# A minibinder against chemotaxis protein CheW

The target is chemotaxis protein CheW from Pseudomonadota.

Target sequence: MSKGHDMTIDLGRYLQLYFEENEAYLRILDQQLDAQTNLQPANEGMRVAIRAAHSIKGSSGAFGFDEVVKLAQMLELVLRQVERQGTWMGADQLALCREAVVVLRQLLVLRRQGGTADTAEVEILSGHLAECLAEAPVTGV

Starting binder: GYERLLRRSGELLRRILEAADFDPDTPLARQMVSDLENASAEELEQAIRELEPLLAEVEPRARGWKAAERGQ

The predicted pose of the binder on its target:
């Protein structure tokens, strides 16, 4: 009876909404990262970016997309560090955050296609983001 | 009964969303809740069969995510 109905067990419908919502969050991240390179740090813009990264992490966690969660979490942590310090992002730090958005988009494409993600790129990029957190490039200047 | 299925499926979904820090006010989360609230008993039984293993995956993974966040 309900097999053809998509209310509670139609994973395809939920996945479609998931991908639409998370692509919108990635567009927000692109917009805010562009704004942060040209202006003094804006608390509102950084909060918007942090919320977008957090939202990607949360929805991806609910679907078990571990590689997406890991990368979104690292991006969120770097953005939170920048917000707390109230300074400009360094060029290398910004480049890594932009790369994280690119890789996140690629991971979403793979998951939409039902593919298994190769996590090697995620691990390398996550390691570079973690180095940003540990070195605290803002405090080193 | 039906009410027990509704409560069980709702609790499973709530725990998944909470474990993942998934915003319950997003259109996706609201759609999931609405679908359970409008589901037949058969649909709720199917949802529970899918949600139980998902919760079992998400909760321990989320503990790992949160531990990594605090440590690094």
């Amino acid at each position: 009876m309900s097999k053809g109905h998509d209310m509670t067990i139609d994973l395809g419908r939920y996945l479609q909404l998931y991908f639409e919502e998370n692509e919108a969050y990635l567009r927000i991240l692109d917009q805010q990262l562009d704004a942060q390179t040209n202006l003094q740090p804006a608390n509102e813009g950084m909060r918007v970016a942090i919320r977008a990264a957090h939202s990607i992490k949360g929805s991806s966690g609910a679907f078990g997309f571990d590689e997406v969660v890991k990368l979104a979490q690292m991006l969120e942590l770097v953005l939170r560090q920048v917000e707390r310090q109230g300074t400009w992002m360094g060029a290398d730090q910004l480049a890594l955050c932009r790369e994280a958005v690119v890789v996140l988009r690629q991971l979403l494409v793979l998951r939409r296609q039902g593919g298994t993600a190769d996590t090697a790129e995620v691990e390398i990029l996550s390691g570079h983001l973690a180095e940003c957190l540990a070195e605290a490039p803002v405090t080193g200047v | 009964g039906y009410e027990r299925l509704l409560r069980r499926s709702g609790e499973l979904l709530r725990r998944i969303l909470e474990a993942a820090d998934f915003d319950p006010d997003t259109p996706l989360a609201r759609q999931m809740v609405s679908d359970l609230e409008n589901a037949s008993a058969e649909e709720l039984e199917q949802a529970i069969r899918e949600l139980e293993p998902l919760l079992a995956e998400v909760e321990p993974r989320a503990r790992g995510w949160k531990a990594a966040e605090r440590g690094q």

All structures here are computed, and every statement about binding is a prediction from those models rather than a measurement.

## 1. A20F+T26H

A20F+T26H is expected to hurt binding badly. Ala20, in the binder's first helix, lies against target Gly58, Gly61 and Ala62, and Phe reaches no additional residue. Such small residues let a helix approach closely, so a ring may be too bulky here. His26, in the following loop, meets target Glu21 and Tyr25 more fully than Thr did, but binder Leu28 loses its backbone hydrogen bond to that glutamate. The starting design remains the template.

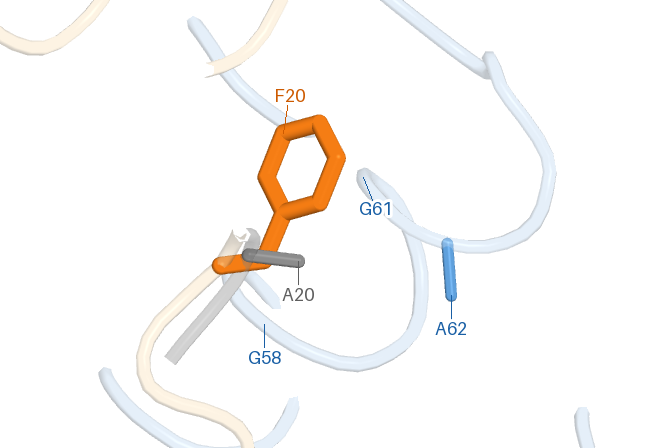
A20F beside target Gly58, Gly61 and Ala62, with the old side chain in gray, the new one in orange and target residues in blue. Dashes in these pictures mark polar contacts in a single prediction; the text goes by what most predictions agree on, which may be fewer bonds.

## 2. D21G+A39K+E43P

With D21G+A39K+E43P, the modelled interaction gets much weaker. The binder cannot be placed reliably, so its new contacts are unknown. In the template, loop residue Asp21 rests against target His54, Ala39 has no lasting partner, and Glu43 in the third helix grazes target Ile9. Losing the histidine contact or straining the helix with proline could each contribute.

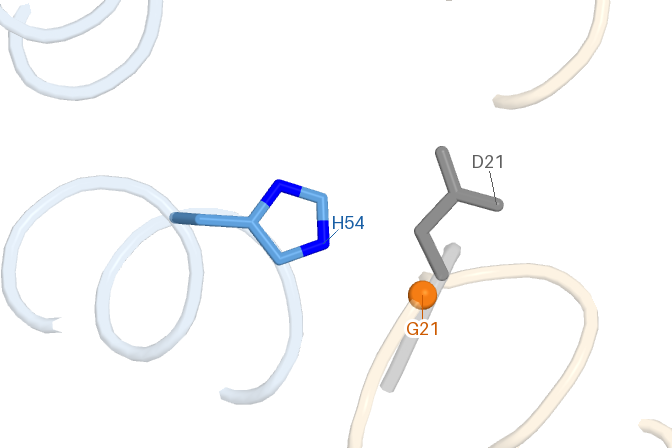
D21G near target His54.

## 3. D35E+L54Q

D35E+L54Q leaves the modelled interaction essentially unchanged. In the binder's second helix, the longer Glu35 keeps the hydrogen bond to target Tyr14 and adds a salt bridge to target Arg13. Gln54, in the third helix, hydrogen-bonds to the backbone of target Ala62. Exposed polar pairs compete with water, which may explain the lack of gain, and binder Leu28 also leaves target Phe63. The template stays.

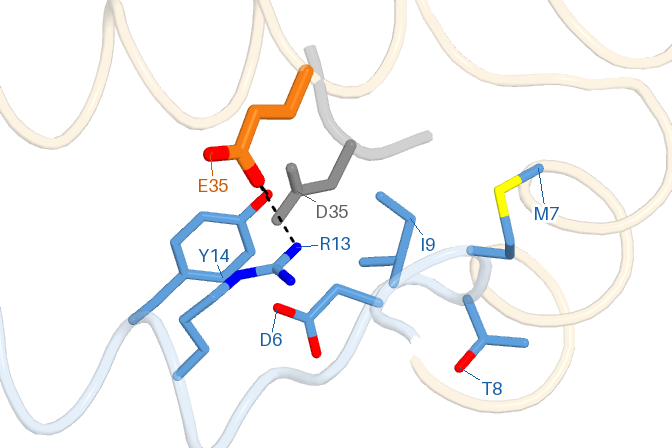
D35E with target Asp6, Met7, Thr8, Ile9, Arg13 and Tyr14.

## 4. L36F+E43L

L36F+E43L is expected to make little difference. Phe36, in the second helix, reaches target Ile9, while Leu43 only brushes target Met7, Thr8 and Ile9. These belong to the target's N-terminal loop, and such light hydrophobic contact probably buries little surface. Neither mutation is kept.

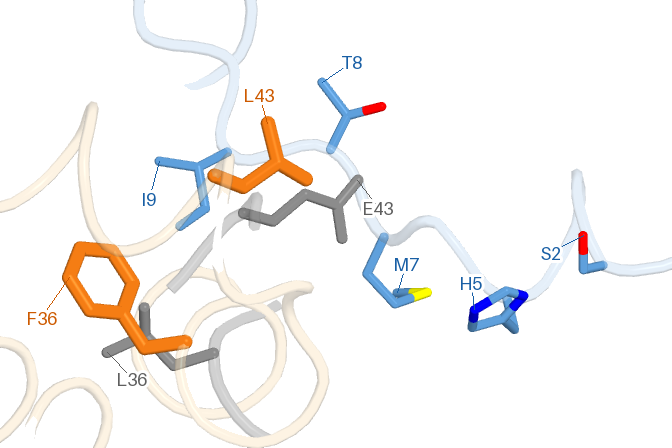
E43L and L36F near target Ser2, His5, Met7, Thr8 and Ile9.

## 5. L28A+M32L+E50W

The modelled interaction weakens with L28A+M32L+E50W. Leu28, in the second helix, fills a hydrophobic patch of target Tyr14, Leu17, Tyr18 and Phe63, and its backbone bonds to target Glu21. Ala holds none of these contacts. Leu32 retains target Tyr14 but loses Phe63, while Trp50, in the third helix, trades target Ile9 for Asp10 and Leu11. The emptied patch is the likeliest cause.

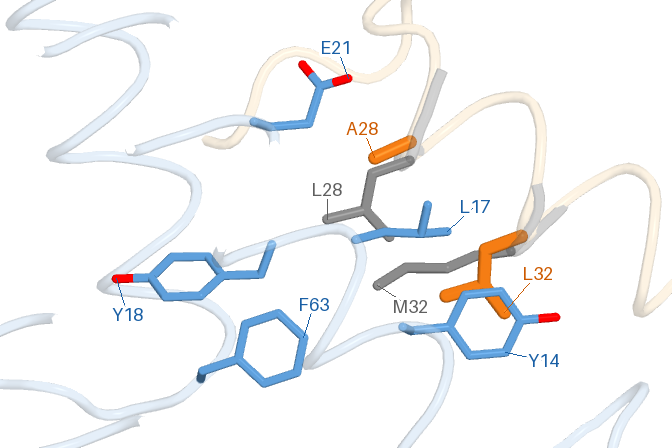
L28A and M32L beside target Tyr14, Leu17, Tyr18, Glu21 and Phe63.

## 6. A20N+F22M

A20N+F22M is expected to help, and the variant becomes the template. Asn20 covers the same target Gly58, Gly61 and Ala62 as Ala did. In the adjacent loop, Met22 keeps target Gly58 and Ser59 but releases Ala62. Binder Trp65 shifts from target Gly61 to Lys70, and binder Leu28 loses target Phe63. The contacts offer no clear explanation, although a compact amide and a flexible methionine may fit this shallow surface better.

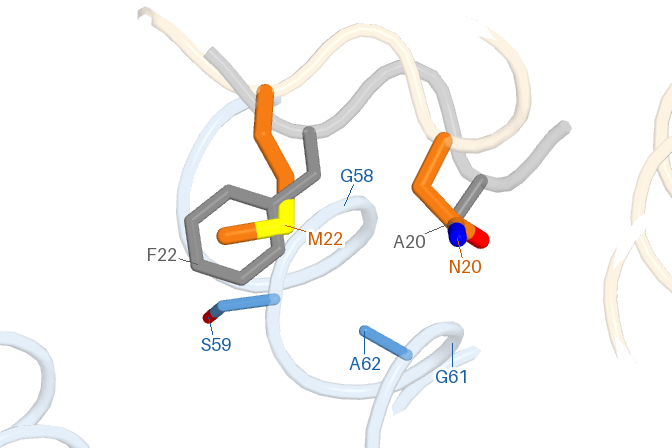
A20N and F22M against target Gly58, Ser59, Gly61 and Ala62.

## 7. A47G+E50D+L51I

A47G+E50D+L51I weakens the modelled interaction. In this template, third-helix residues Ala47 and Leu51 touch target Ile9, and Glu50 skims target Ile9 and Asp10. None of the replacements holds a contact, and binder Leu36 and Leu54 also lose the target's N-terminal loop. Shorter reach and poorer helix formation are both plausible causes.

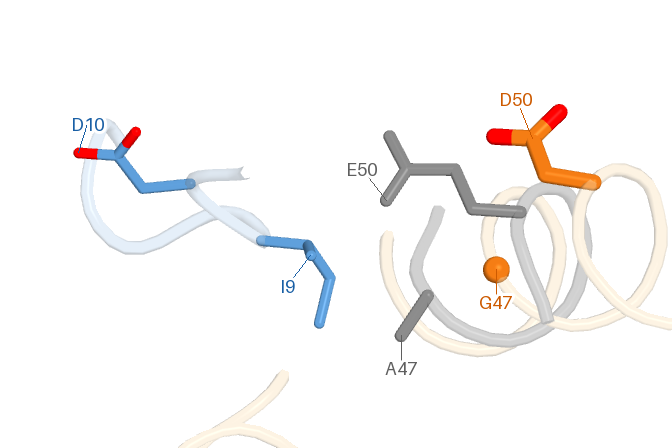
E50D and A47G near target Ile9 and Asp10.

## 8. L54V+R61F

A large loss of binding is predicted for L54V+R61F. Arg61, in the third helix, forms a salt bridge with target Asp66 and a hydrogen bond to the backbone of target Gly64. Phe lies against target Asp66 and Val69 but can replace neither bond, probably leaving the acid poorly compensated. The shorter Val54 also gives up target Leu11.

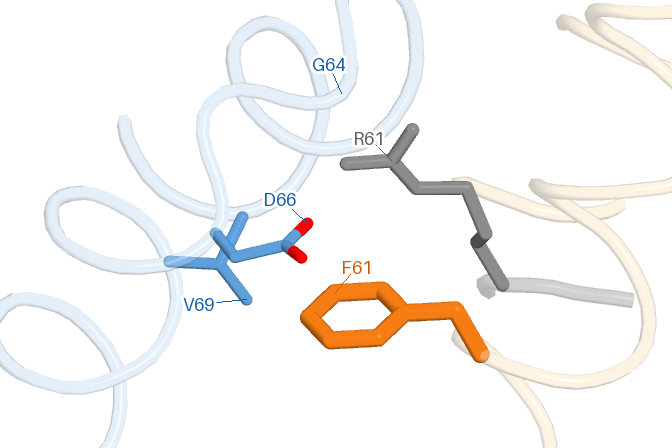
R61F with target Gly64, Asp66 and Val69.

## 9. M32Y+D35S+E69Q

M32Y+D35S+E69Q makes the modelled interaction far weaker. In the second helix, Tyr32 exchanges target Ile9 for Phe63, and Ser35 loses both the salt bridge to target Arg13 and the hydrogen bond to target Tyr14. In the third, Gln69 removes a like-charge approach to target Glu76 and bonds to target Gln73, but leaves Leu77. The lost polar anchor at binder position 35 may outweigh that relief.

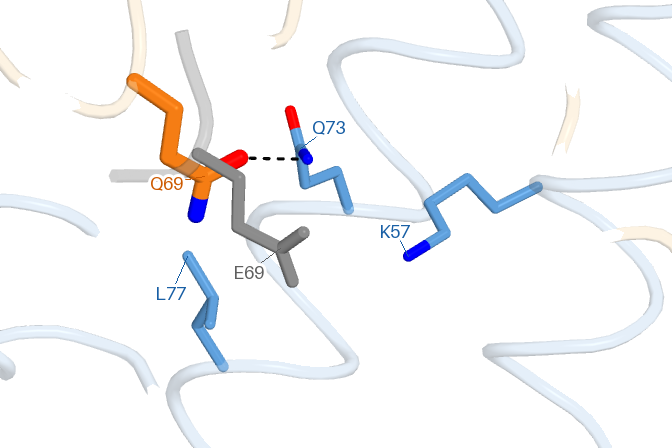
E69Q near target Lys57, Gln73 and Leu77.

## 10. D21L+E43F

D21L+E43F is expected to hurt severely, and the model yields no trustworthy arrangement of the complex. Phe43 removes an acid that sits near target Asp6, while Leu21 replaces the polar neighbour of target His54. Both variants lacking Asp21 so far fare poorly, which points tentatively to that residue, but both also alter Glu43.

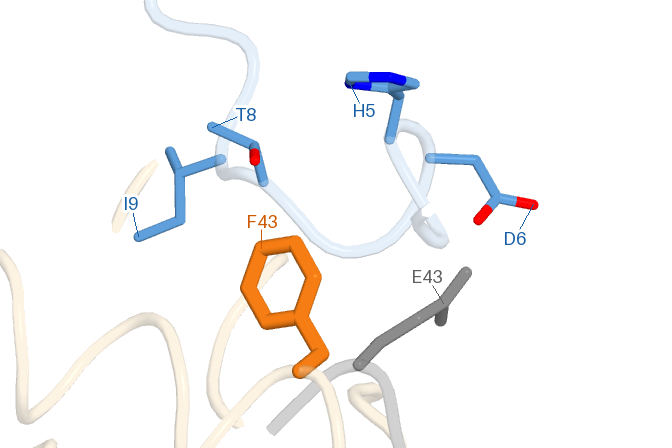
E43F near target His5, Asp6, Thr8 and Ile9.

## 11. N20A+P27G

Under N20A+P27G, the modelled interaction gets much weaker. The restored Ala20 touches target Gly61 and Ala62 but misses Gly58, and binder Asp21 leaves target His54. Early in the second helix, Gly27 replaces proline's contact with target Glu21 by a backbone hydrogen bond, which proline, lacking an amide hydrogen, cannot donate. Poorer seating around binder position 20 may override that gain.

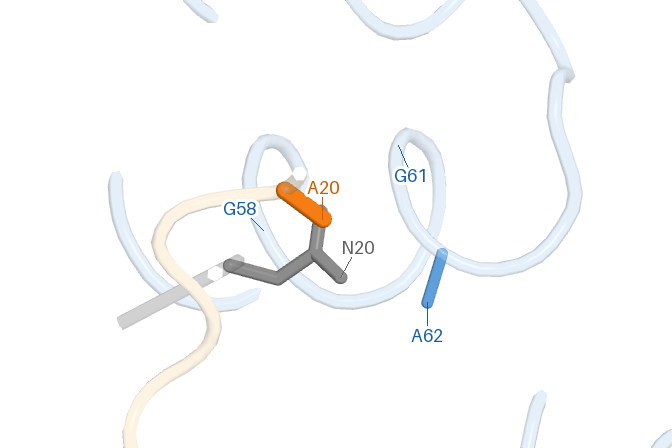
N20A beside target Gly58, Gly61 and Ala62.

## 12. P27I+V58Y

P27I+V58Y is expected to hurt substantially. Ile27 both touches target Glu21 and bonds to it through the backbone. Tyr58, in the third helix, leans on target Ala62 and hydrogen-bonds to its backbone, where Val made only light contact. These additions do not explain the loss, though binder Asn20 leaves target Gly58, suggesting that the ring crowds the site.

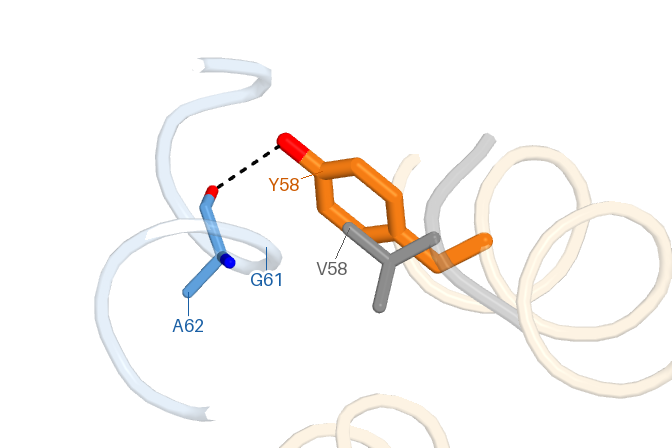
V58Y near target Gly61 and Ala62.

## 13. M22Y+E69N

The modelled interaction is weaker with M22Y+E69N. Tyr22 keeps target Gly58 and Ser59 and adds a hydrogen bond to target Glu21. Asn69 sheds the charge near target Glu76 but only grazes target Gln73 and Leu77. Binder Leu51 and Leu54 lose the target's N-terminal loop as well. Again, removing an apparent repulsion brings no net benefit.

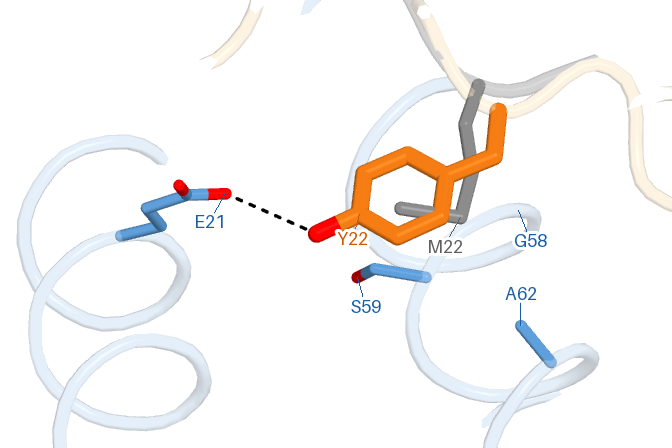
M22Y with target Glu21, Gly58, Ser59 and Ala62.

## 14. L28A+L36A+Q72R

L28A+L36A+Q72R is predicted to hurt greatly, and the binder's placement becomes too uncertain to interpret. The mutations shorten Leu28, which meets target Tyr14, Leu17 and Tyr18, and Leu36, which meets target Ile9. They also put a charge on the binder's terminal residue, beside target Leu77. The result agrees with variant 5 in suggesting that position 28 needs hydrophobic bulk.

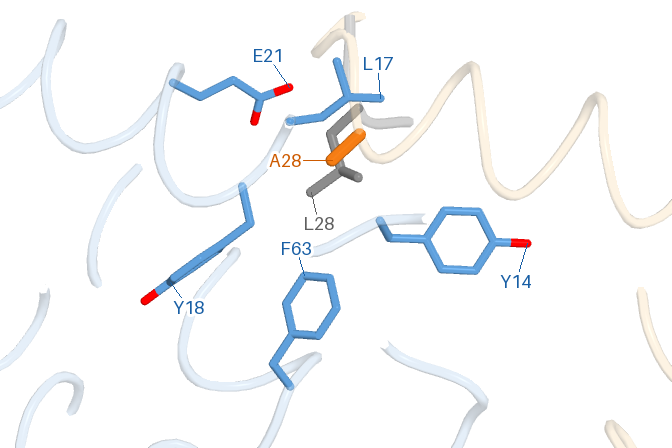
L28A near target Tyr14, Leu17, Tyr18, Glu21 and Phe63.

## 15. N20A+W65R

With N20A+W65R, the modelled interaction weakens sharply. Trp65, in the third helix, spans target Asp66, Val69 and Lys70. Arg keeps target Val69 and the backbone bond to target Gln73, but loses the other two. It probably substitutes poorly for a broad ring beside a lysine. Ala20 retains its target neighbours this time, yet may still share the blame.

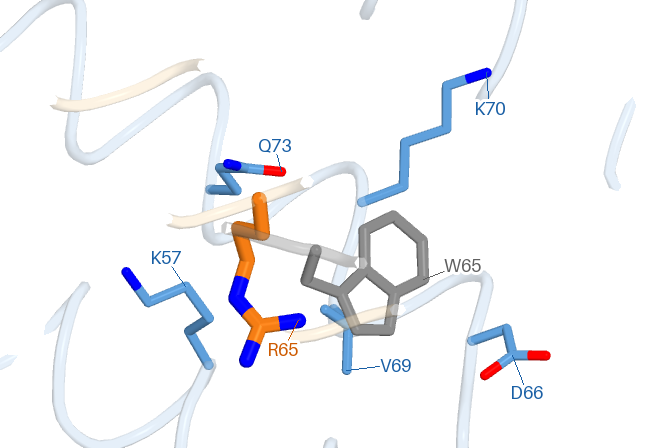
W65R with target Lys57, Asp66, Val69, Lys70 and Gln73.

## 16. M22I+W65M

M22I+W65M is also expected to hurt badly. Ile22 preserves the contacts with target Gly58 and Ser59. Met65 reaches target Lys57, Val69 and Gln73 but loses Asp66, Lys70 and the backbone bond to Gln73. Hydrophobicity alone seems insufficient at binder position 65, although the branched Ile22 could also strain its loop.

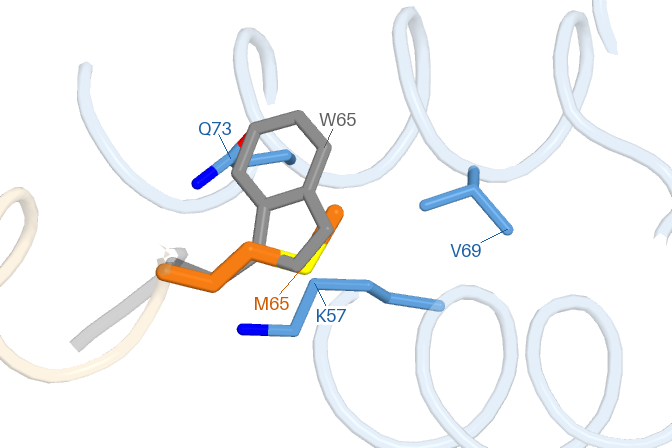
W65M near target Lys57, Val69 and Gln73, with the old binder laid onto the new pose.

## 17. P27G+L54W+Q72L

P27G+L54W+Q72L strengthens the modelled interaction and becomes the template. Gly27 again bonds to target Glu21 through its backbone. Trp54 trades target Leu11 for His5, Met7 and Ala62, and hydrogen-bonds to the Ala62 backbone, linking the target's N-terminal loop to a helix. Leu72 adds target Met74 to the existing Leu77 contact, while binder Leu36 and Leu51 release target Ile9. Since Gly27 also appears in the much weaker variant 11, the new hydrophobic contacts are the more plausible source of the gain, but no mutation is tested alone.

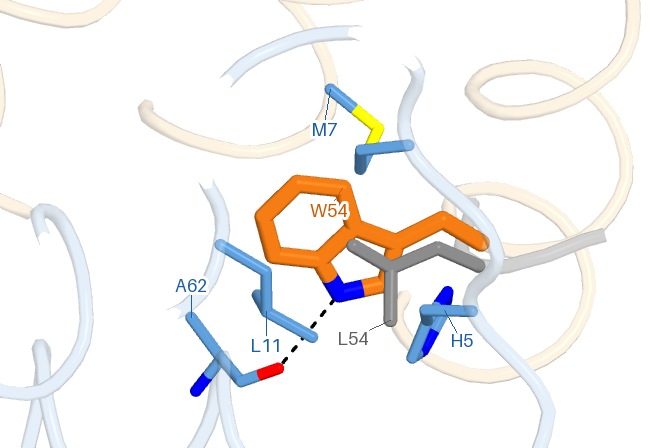
L54W with target His5, Met7, Leu11 and Ala62.

## 18. D21L+W54K+W65L

D21L+W54K+W65L makes the modelled interaction far weaker. Leu21 keeps a backbone bond to target His54 but loses the side-chain bond and close fit that Asp has in this template. Lys54 abandons target His5, Met7 and Ala62 for Leu11. Leu65 retains target Val69 and Gln73 but loses Asp66 and Lys70. Each loss could contribute, and the template stands.

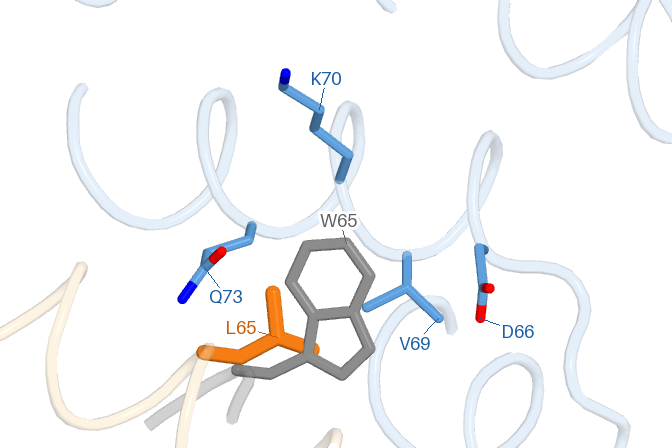
W65L beside target Asp66, Val69, Lys70 and Gln73.

## What the target wants from a binder

The best design is variant 17, which carries A20N+F22M+P27G+L54W+Q72L and is predicted to bind far more strongly than the starting design.

Final binder: GYERLLRRSGELLRRILEANDMDPDTGLARQMVSDLENASAEELEQAIRELEPWLAEVEPRARGWKAAERGL

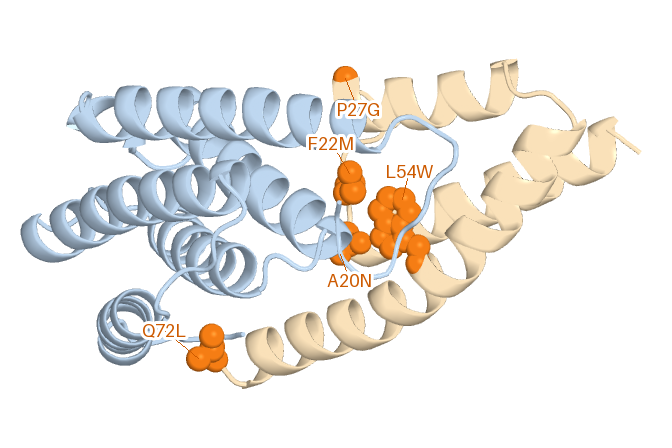
The whole final complex, with the target in pale blue, the binder in pale orange and side chains that differ from the start as orange spheres.

Because every variant combines mutations, the preferences of single positions are inferences. The predictions favor hydrophobic anchors: binder Leu28 against target Tyr14, Leu17, Tyr18 and Phe63; Trp54 between target His5, Met7 and Ala62; Trp65 across target Asp66, Val69 and Lys70; and Leu72 beside target Met74 and Leu77. Over the shallow surface from target Gly58 to Ala62, they favor a compact Asn20, a flexible Met22 and a small Val58.

Around these, the predictions favor binder Asp21 at target His54, an acid at binder position 35 for target Arg13 and Tyr14, and binder Arg61 opposite target Asp66. Binder Glu69 is worth keeping despite nearby target Glu76, since in the final model it pairs with target Lys57.

They argue against aromatic rings at binder positions 20 and 58, shrinking Leu28, replacing Trp65 and stripping the charged partners. An extra hydrogen bond is not enough by itself, and appears useful only when the surrounding fit is preserved.